The target is a domain of NSD3, a histone-lysine N-methyltransferase.

Target sequence: GKAGKKLHYKQIVWVKLGNYRWWPAEICNPRSVPLNIQGLKHDLGDFPVFFFGSHDYYWVHQGRVFPYVEGDKSFAEGQTSINKTFKKALEEAAKRFQELKAQRESKEALEIE

The starting minibinder, 71 residues long: SEDEKEQEPYFEVLDLATEVEKNNPEYREKAREIKQIVRAMLLHGLYRSPKPKRIVRRFYRFLKRVIRASQ

Modelled complex:
Amino acid sequence: GKAGKKLHYKQIVWVKLGNYRWWPAEICNPRSVPLNIQGLKHDLGDFPVFFFGSHDYYWVHQGRVFPYVEGDKSFAEGQTSINKTFKKALEEAAKRFQELKAQRESKEALEIE
Amino acid sequence: SEDEKEQEPYFEVLDLATEVEKNNPEYREKAREIKQIVRAMLLHGLYRSPKPKRIVRRFYRFLKRVIRASQ
């Protein structure tokens, strides 16, 4: 049914990569990703994401995707990573989340006027 | 965890490919291709198998050669 996650373009999300590993990414419009990514085989209902840190795109099934929530540390918790790409991904996701929030707030202010 | 340890070489290759893409225009498209392949392996759980591990080691060696040659 439709009681599941509500996902939209530009939304920051966690993508499940293993039993205990989650990676931050941004949901992309399929028309806006590189052409070689648009042409990759994928299942109906999959959507492309941009992975922070490594800056790569791939198609993901919605079942491995969860919304990124400001201040929610549960997905990063316990990932004591010496991997610099993951640390970079966390920093980038937090920055991008704030940028998108500011853009939304600015657009809402203009619409009131 | 065992998954995290099995995935470490894959993320190291993502790191190196990201560096190559940024700093080596002649290898930009190859670096992107490597990242796409490695990401597919991660998403499909292939990192648990020996053949993908061998492929990732070859990517690692290649990327290290490119980086060393550019220093």
């Amino acid at each position: 049914g439709k009681a599941g996650k509500k996902l939209h373009y530009k939304q920051i999300v966690w993508v499940k990569l293993g039993n205990y590993r989650w990676w931050p990414a941004e949901i992309c419009n399929p028309r806006s990703v590189p052409l070689n990514i648009q042409g990759l085989k994928h299942d109906l209902g999959d959507f492309p994401v941009f992975f922070f840190g490594s800056h790569d795109y791939y198609w993901v099934h919605q079942g491995r995707v969860f919304p990124y929530v400001e201040g929610d540390k549960s997905f990063a918790e316990g990932q004591t990573s010496i991997n610099k790409t993951f640390k970079k991904a966390l920093e980038e996701a937090a920055k991008r989340f704030q940028e998108l929030k500011a853009q939304r707030e600015s657009k809402e202010a203009l619409e009131i006027e | 965890s065992e998954d995290e340890k099995e995935q470490e070489p894959y993320f190291e290759v993502l790191d190196l490919a990201t560096e190559v893409e940024k700093n080596n225009p002649e290898y930009r498209e190859k670096a992107r291709e490597i990242k796409q392949i490695v990401r597919a392996m991660l998403l499909h759980g292939l990192y648990r198998s020996p053949k993908p591990k061998r492929i990732v080691r070859r990517f690692y060696r290649f990327l290290k050669r490119v980086i060393r040659a550019s220093q």

The site includes a strand surface with target L17, F51, Y58 and V60, polar S54 and D56, and the stretches G18–R21 and T80–T85. All structures and binding effects here are computed predictions, and none has been measured.

What happens with D15L/K35L, given that binder D15 touches target K84 and T85, and binder K35 touches target S54 and D56?

The design ranks far worse than the start. Both leucines only graze the target, and losing the hydrogen bonds to its T85 and S54 probably contributes.

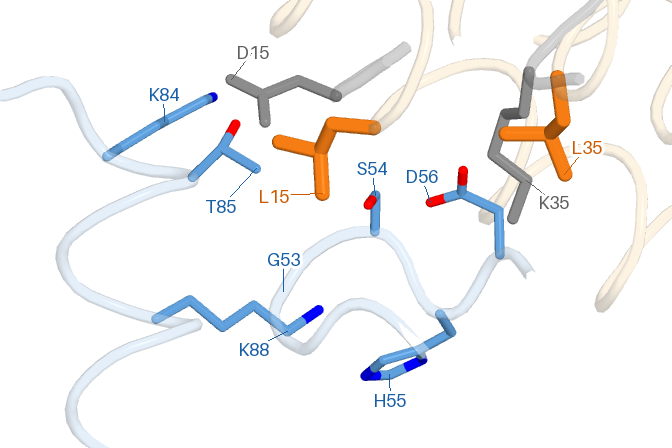
D15L/K35L beside target S54, D56, K84 and T85, with old side chains gray, new ones orange and target residues blue. The close-ups each come from a single predicted structure, whose polar contacts are dashed; the discussion ignores those that don't recur across predictions.

How does D3P/L14K fare, where D3 grazes target G18 and N19 and L14 rests on target S54?

It is far inferior by the score. Proline meets target Y20 and lysine forms a salt bridge with target D56, while binder D15 leaves target K84. These contacts hardly explain so large a drop.

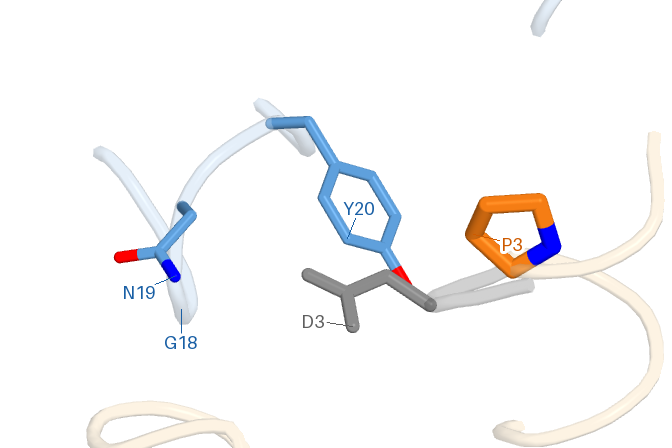
D3P beside target G18, N19 and Y20.

What about D3Y/L43F, which changes that same aspartate and a leucine lying against target L17, Y58, V60 and R64?

This ranks worse. Tyrosine touches target N19 and phenylalanine adds target V15 and F51, but binder Q7 trades hydrogen bonds to target L17 and R21 for one to N19, possibly a poor exchange.

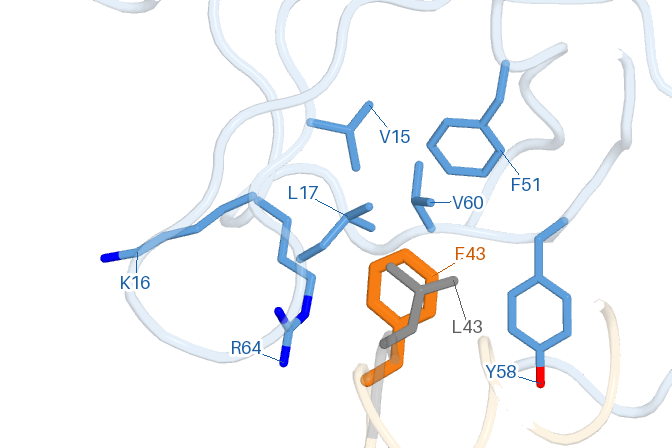
L43F among target V15, L17, F51, Y58 and V60.

And S1D/L43F, pairing that leucine edit with replacement of a serine on target Y20?

The design ranks far worse. Aspartate merely brushes target T80, and binder Q7 again loses its bond to target L17. The larger ring may shift the binder, though neither design isolates it.

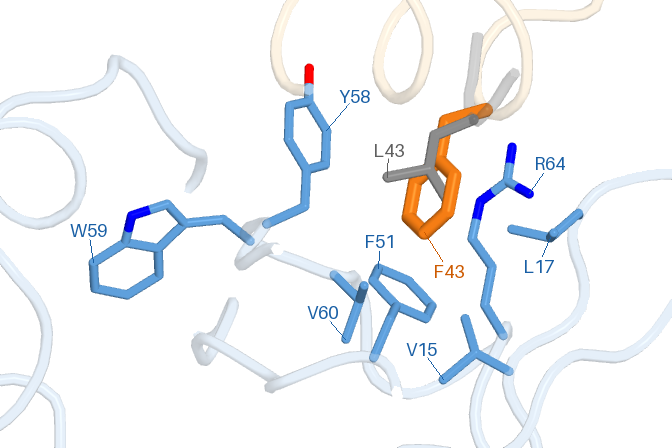
L43F with target L17, F51, Y58 and R64.

What follows from E8Q/F11D, when E8 has no steady partner and F11 lies against target L17, R21, W23 and N83?

It ranks better and becomes the working design. Binder Q8 stays free, while D11 makes a salt bridge with target R21 and a hydrogen bond to N83. These polar partners plausibly suit a carboxylate better than a ring, although the edits are untested separately.

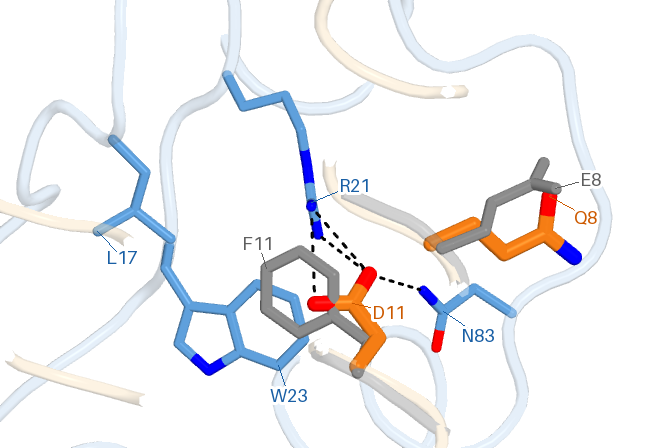
E8Q/F11D with target L17, R21, W23 and N83.

How does K35L/Q36I compare, replacing side chains that hydrogen-bond to target S54 and N36, respectively?

It is inferior to the working design by the score. Leucine rests on target D56 and isoleucine on target I37 and Y58. Neither side chain can hydrogen-bond, which may matter, and binder Q7 also loses its bond to target L17.

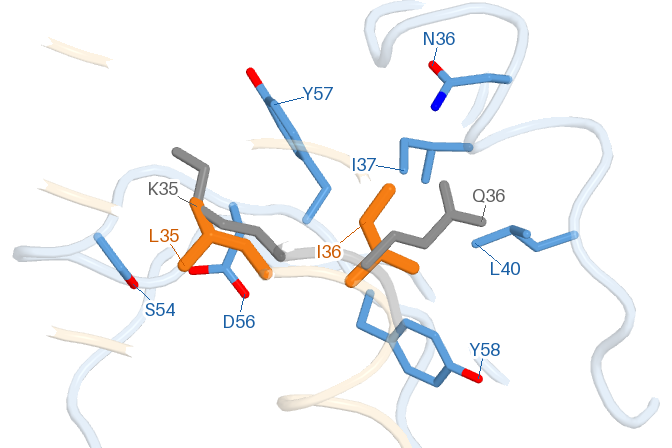
K35L/Q36I near target N36, I37, S54, D56 and Y58.

What does D3E/K35L do, changing that lysine along with D3, now bonded to the backbone of target N19?

It ranks worse. Glutamate only skims target N19 and Y20, and leucine keeps target D56 without bonding to S54. Repeated setbacks with K35L suggest that this bond is useful.

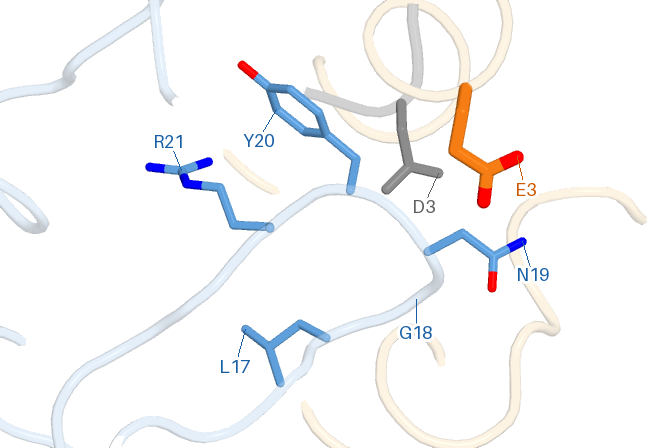
D3E beside target N19 and Y20.

What comes of K35Q/R39M, which alters the same lysine and an arginine that lies on target F51 and Y58, bonds to S54 and pairs with D56?

The design ranks far worse and cannot be placed reliably on the target. Removing both positive charges beside target D56 is a plausible cause.

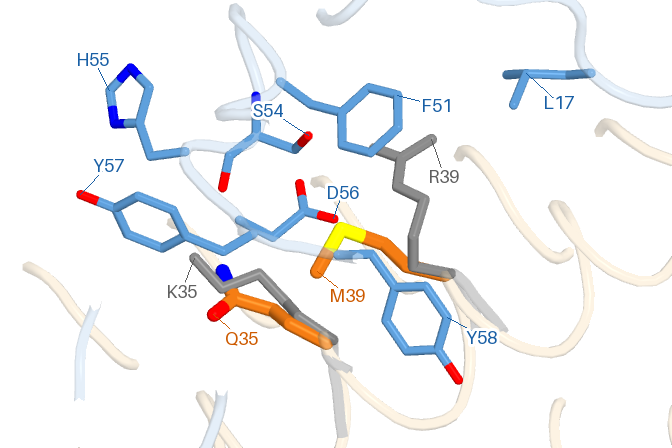
K35Q/R39M laid onto the earlier design's pose, near target F51, S54, D56 and Y58.

How about E4Y/R39H, changing that arginine and a glutamate touching target R21, Q79 and T80?

By the score it is far inferior. Tyrosine meets target G78 and Q79. Histidine touches target F51 and hydrogen-bonds to D56 but misses S54 and Y58, so arginine's reach and charge may both count.

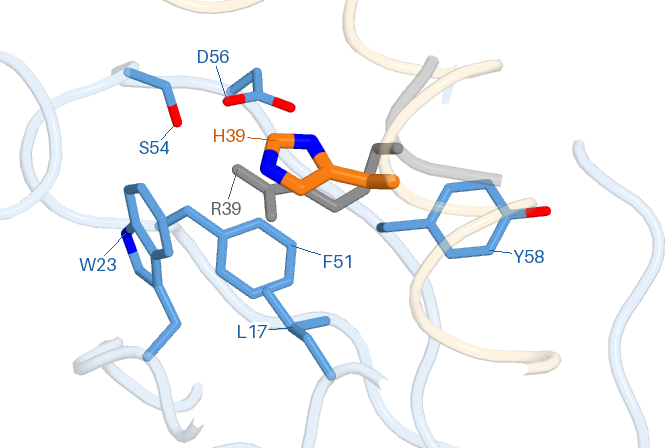
R39H among target F51, S54, D56 and Y58.

Where does Q7M/A40L land, given that Q7 hydrogen-bonds to target L17 and R21 and A40 sits on target Y58?

It ranks worse. Methionine still touches target R21 and leucine target Y58, but the added nonpolar bulk apparently fails to repay the lost hydrogen bonds.

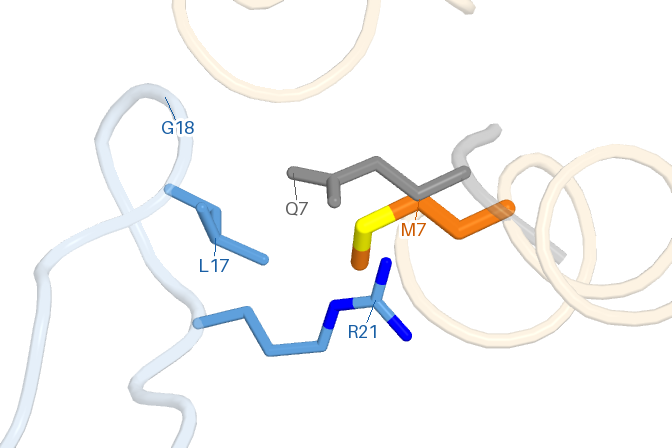
Q7M beside target L17, G18 and R21.

What about L14I/Q36I, where L14 rests on target S54, and Q36 bonds to target N36 and touches L40 and Y58?

This is superior by the score, and both edits join the working design. Binder I14 only grazes target S54, while I36 nestles against target I37, L40 and Y58, a patch that probably suits a nonpolar side chain. Since Q36I ranks worse when paired with K35L, its companion edit seems to matter.

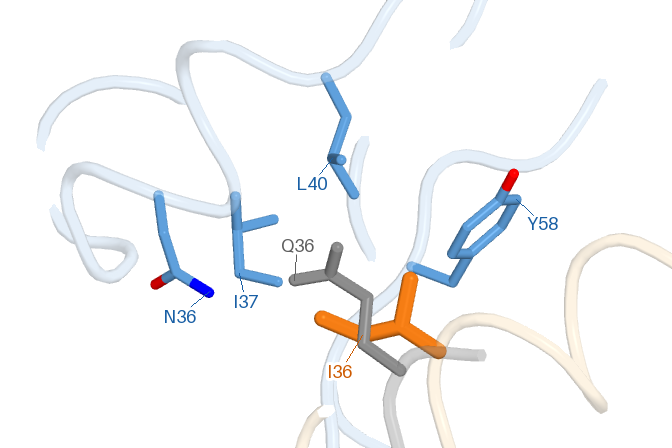
Q36I with target N36, I37, L40 and Y58.

How does E12W/E19R fare, when E12 brushes target N83 and E19 forms a salt bridge with target K84?

It ranks worse than the new working design. Neither new residue finds a steady partner, and reversing the charge beside target K84 is the likelier cost.

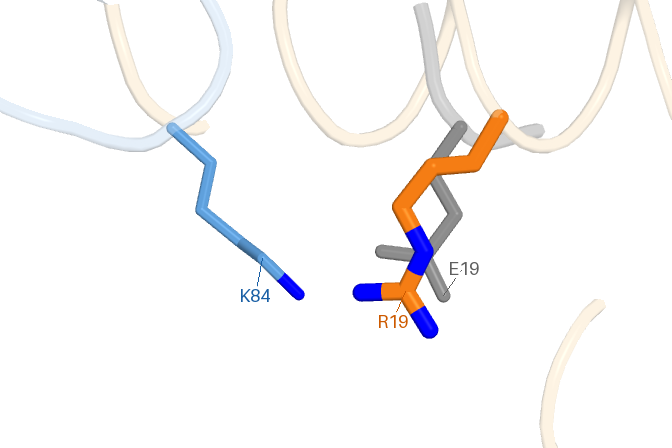
E19R beside target K84.

What if E4D/Q7N shortens both E4, which touches target Y20, T80 and S81, and Q7, now bonded to the target backbone at L17, N19 and Y20?

The result is inferior by the score. Aspartate keeps the bonds to target T80 and S81, but asparagine scarcely reaches the target, suggesting that glutamine's length is needed.

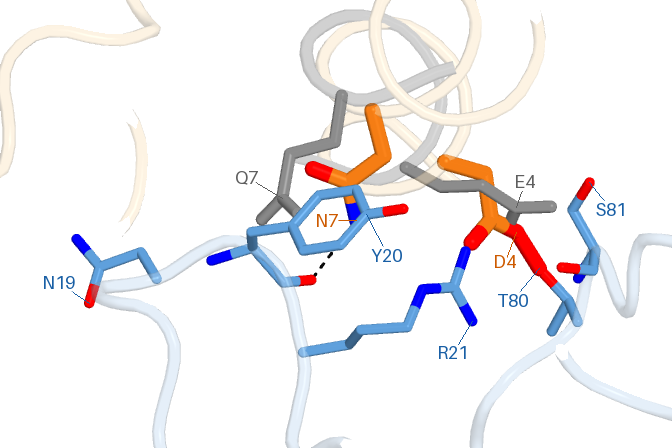
E4D/Q7N near target N19, Y20, T80 and S81, with the old binder laid onto the new pose.

And E4K/A40S, which reverses that glutamate's charge and replaces the alanine on target Y58?

It ranks about the same and is not carried forward. Lysine retains target Y20 and T80 but loses S81, while serine adds a hydrogen bond to target Y58. Both edits may be tolerated, or their effects may cancel.

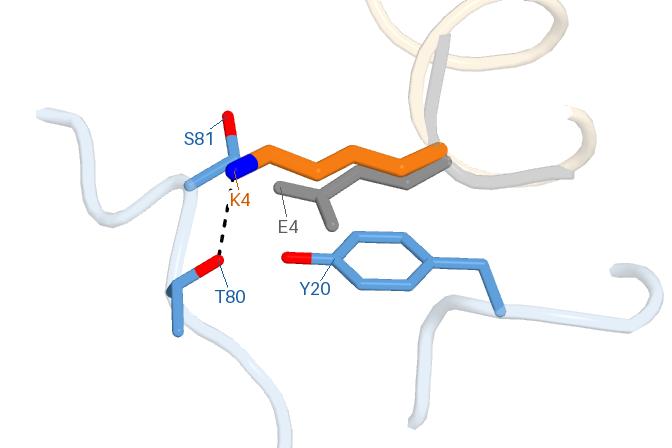
E4K beside target Y20, T80 and S81.

What does E4Q/E21R bring, changing the same glutamate and another that grazes target S54?

It ranks far worse. Glutamine keeps only target T80, and arginine has no steady partner. The cost may be indirect, as binder D15 and E19 lose contacts with target K84, and binder L42 its bond to target G18.

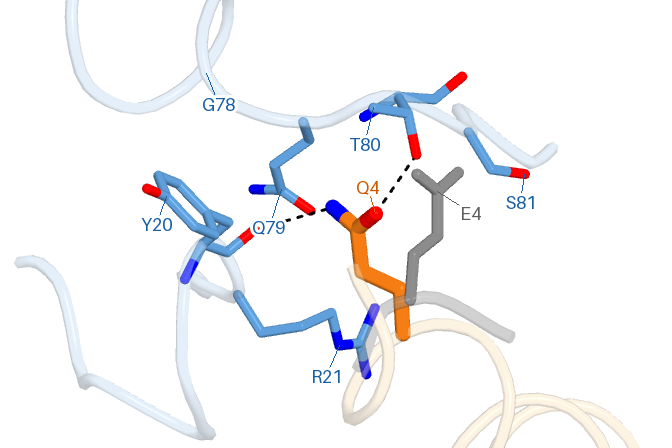
E4Q near target Y20, T80 and S81.

How does E4K/E19Q compare, replacing the glutamates at target T80 and K84?

The design is far inferior by the score. Lysine bonds to target T80, glutamine loses K84, and binder Q7 gives up bonds to target N19 and Y20. Because E4K/A40S changes little, the missing salt bridge is the stronger suspect.

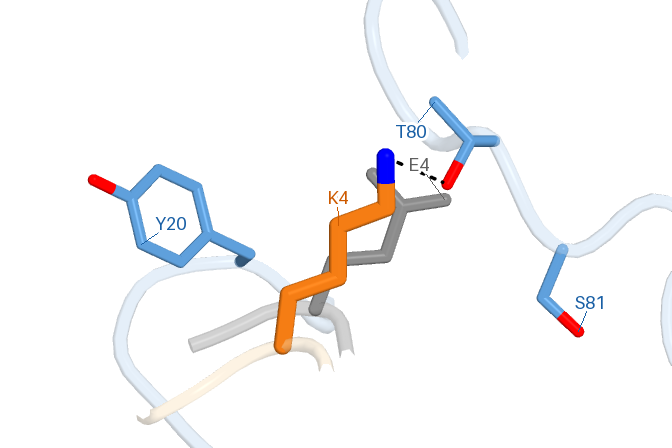
E4K with target Y20, T80 and S81.

What happens with L42T/L43N, where both leucines touch target L17 and L43 also meets target Y58, V60 and R64?

It ranks far worse, with no dependable placement. Small polar side chains probably cover this largely nonpolar surface poorly.

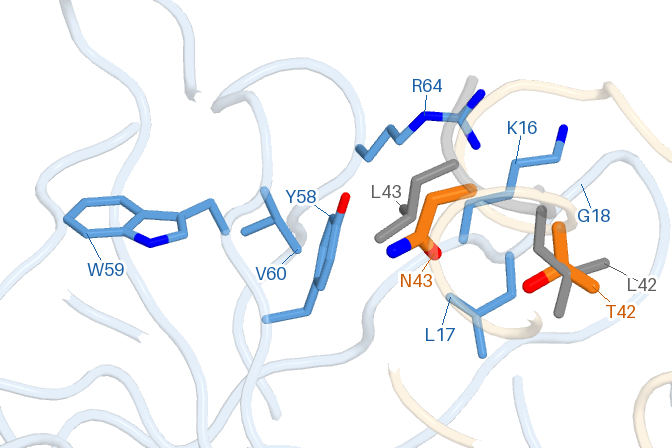
L42T/L43N laid onto the earlier design's pose, near target L17, Y58, V60 and R64.

What about E21R/L42K, where E21 skims target S54, and L42 lies on target L17 and shares a backbone hydrogen bond with G18?

This too ranks far worse, and its position on the target is uncertain. A charge against target L17 may be costly, but E21R also appears in another large drop, so the cause stays open.

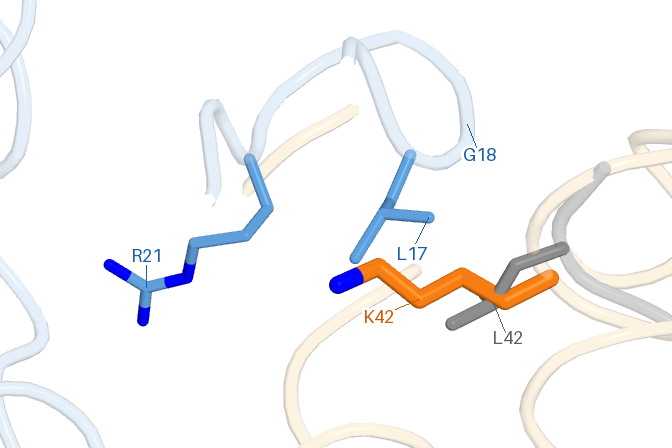
L42K laid onto the earlier design's pose, beside target L17, G18 and R21.

The best design overall carries E8Q/F11D/L14I/Q36I. It ranks far better than the start, and its interface is predicted with confidence.

Its sequence: SEDEKEQQPYDEVIDLATEVEKNNPEYREKAREIKIIVRAMLLHGLYRSPKPKRIVRRFYRFLKRVIRASQ

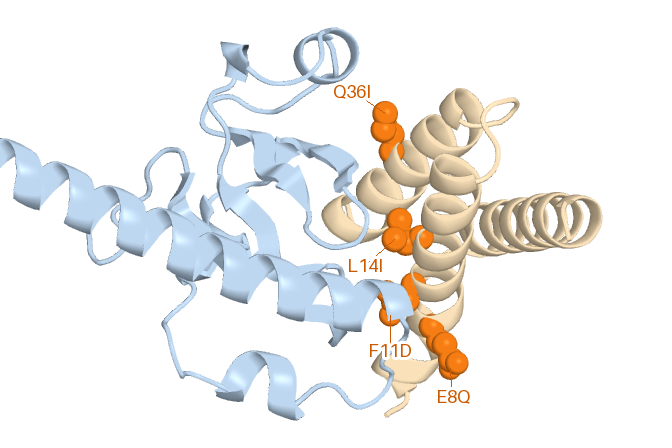
The final complex, with the target pale blue, the binder pale orange and side chains that differ from the start as orange spheres.

What, then, does this target want from a binder?

On the binder's second helix, the predictions favor nonpolar side chains: I36 against target I37, L40 and Y58, and leucines at 42 and 43 over target L17. Beside them, they favor long, positive K35 and R39 reaching target S54 and D56, and a small residue at binder position 40.

On the first helix, they favor polar partners: Q7 for the target backbone around L17–Y20, D11 for target R21, and D15 and E19 for target K84 and T85. Binder E4 adds bonds to target T80 and S81, though its charge may be dispensable.

The predictions argue against polar replacements for the leucine pair, phenylalanine at 43, a shorter or nonpolar side chain at 7, and removing the charges at 15, 19, 35 or 39. Each preference is inferred from paired edits, and added contacts alone do not ensure stronger predicted binding.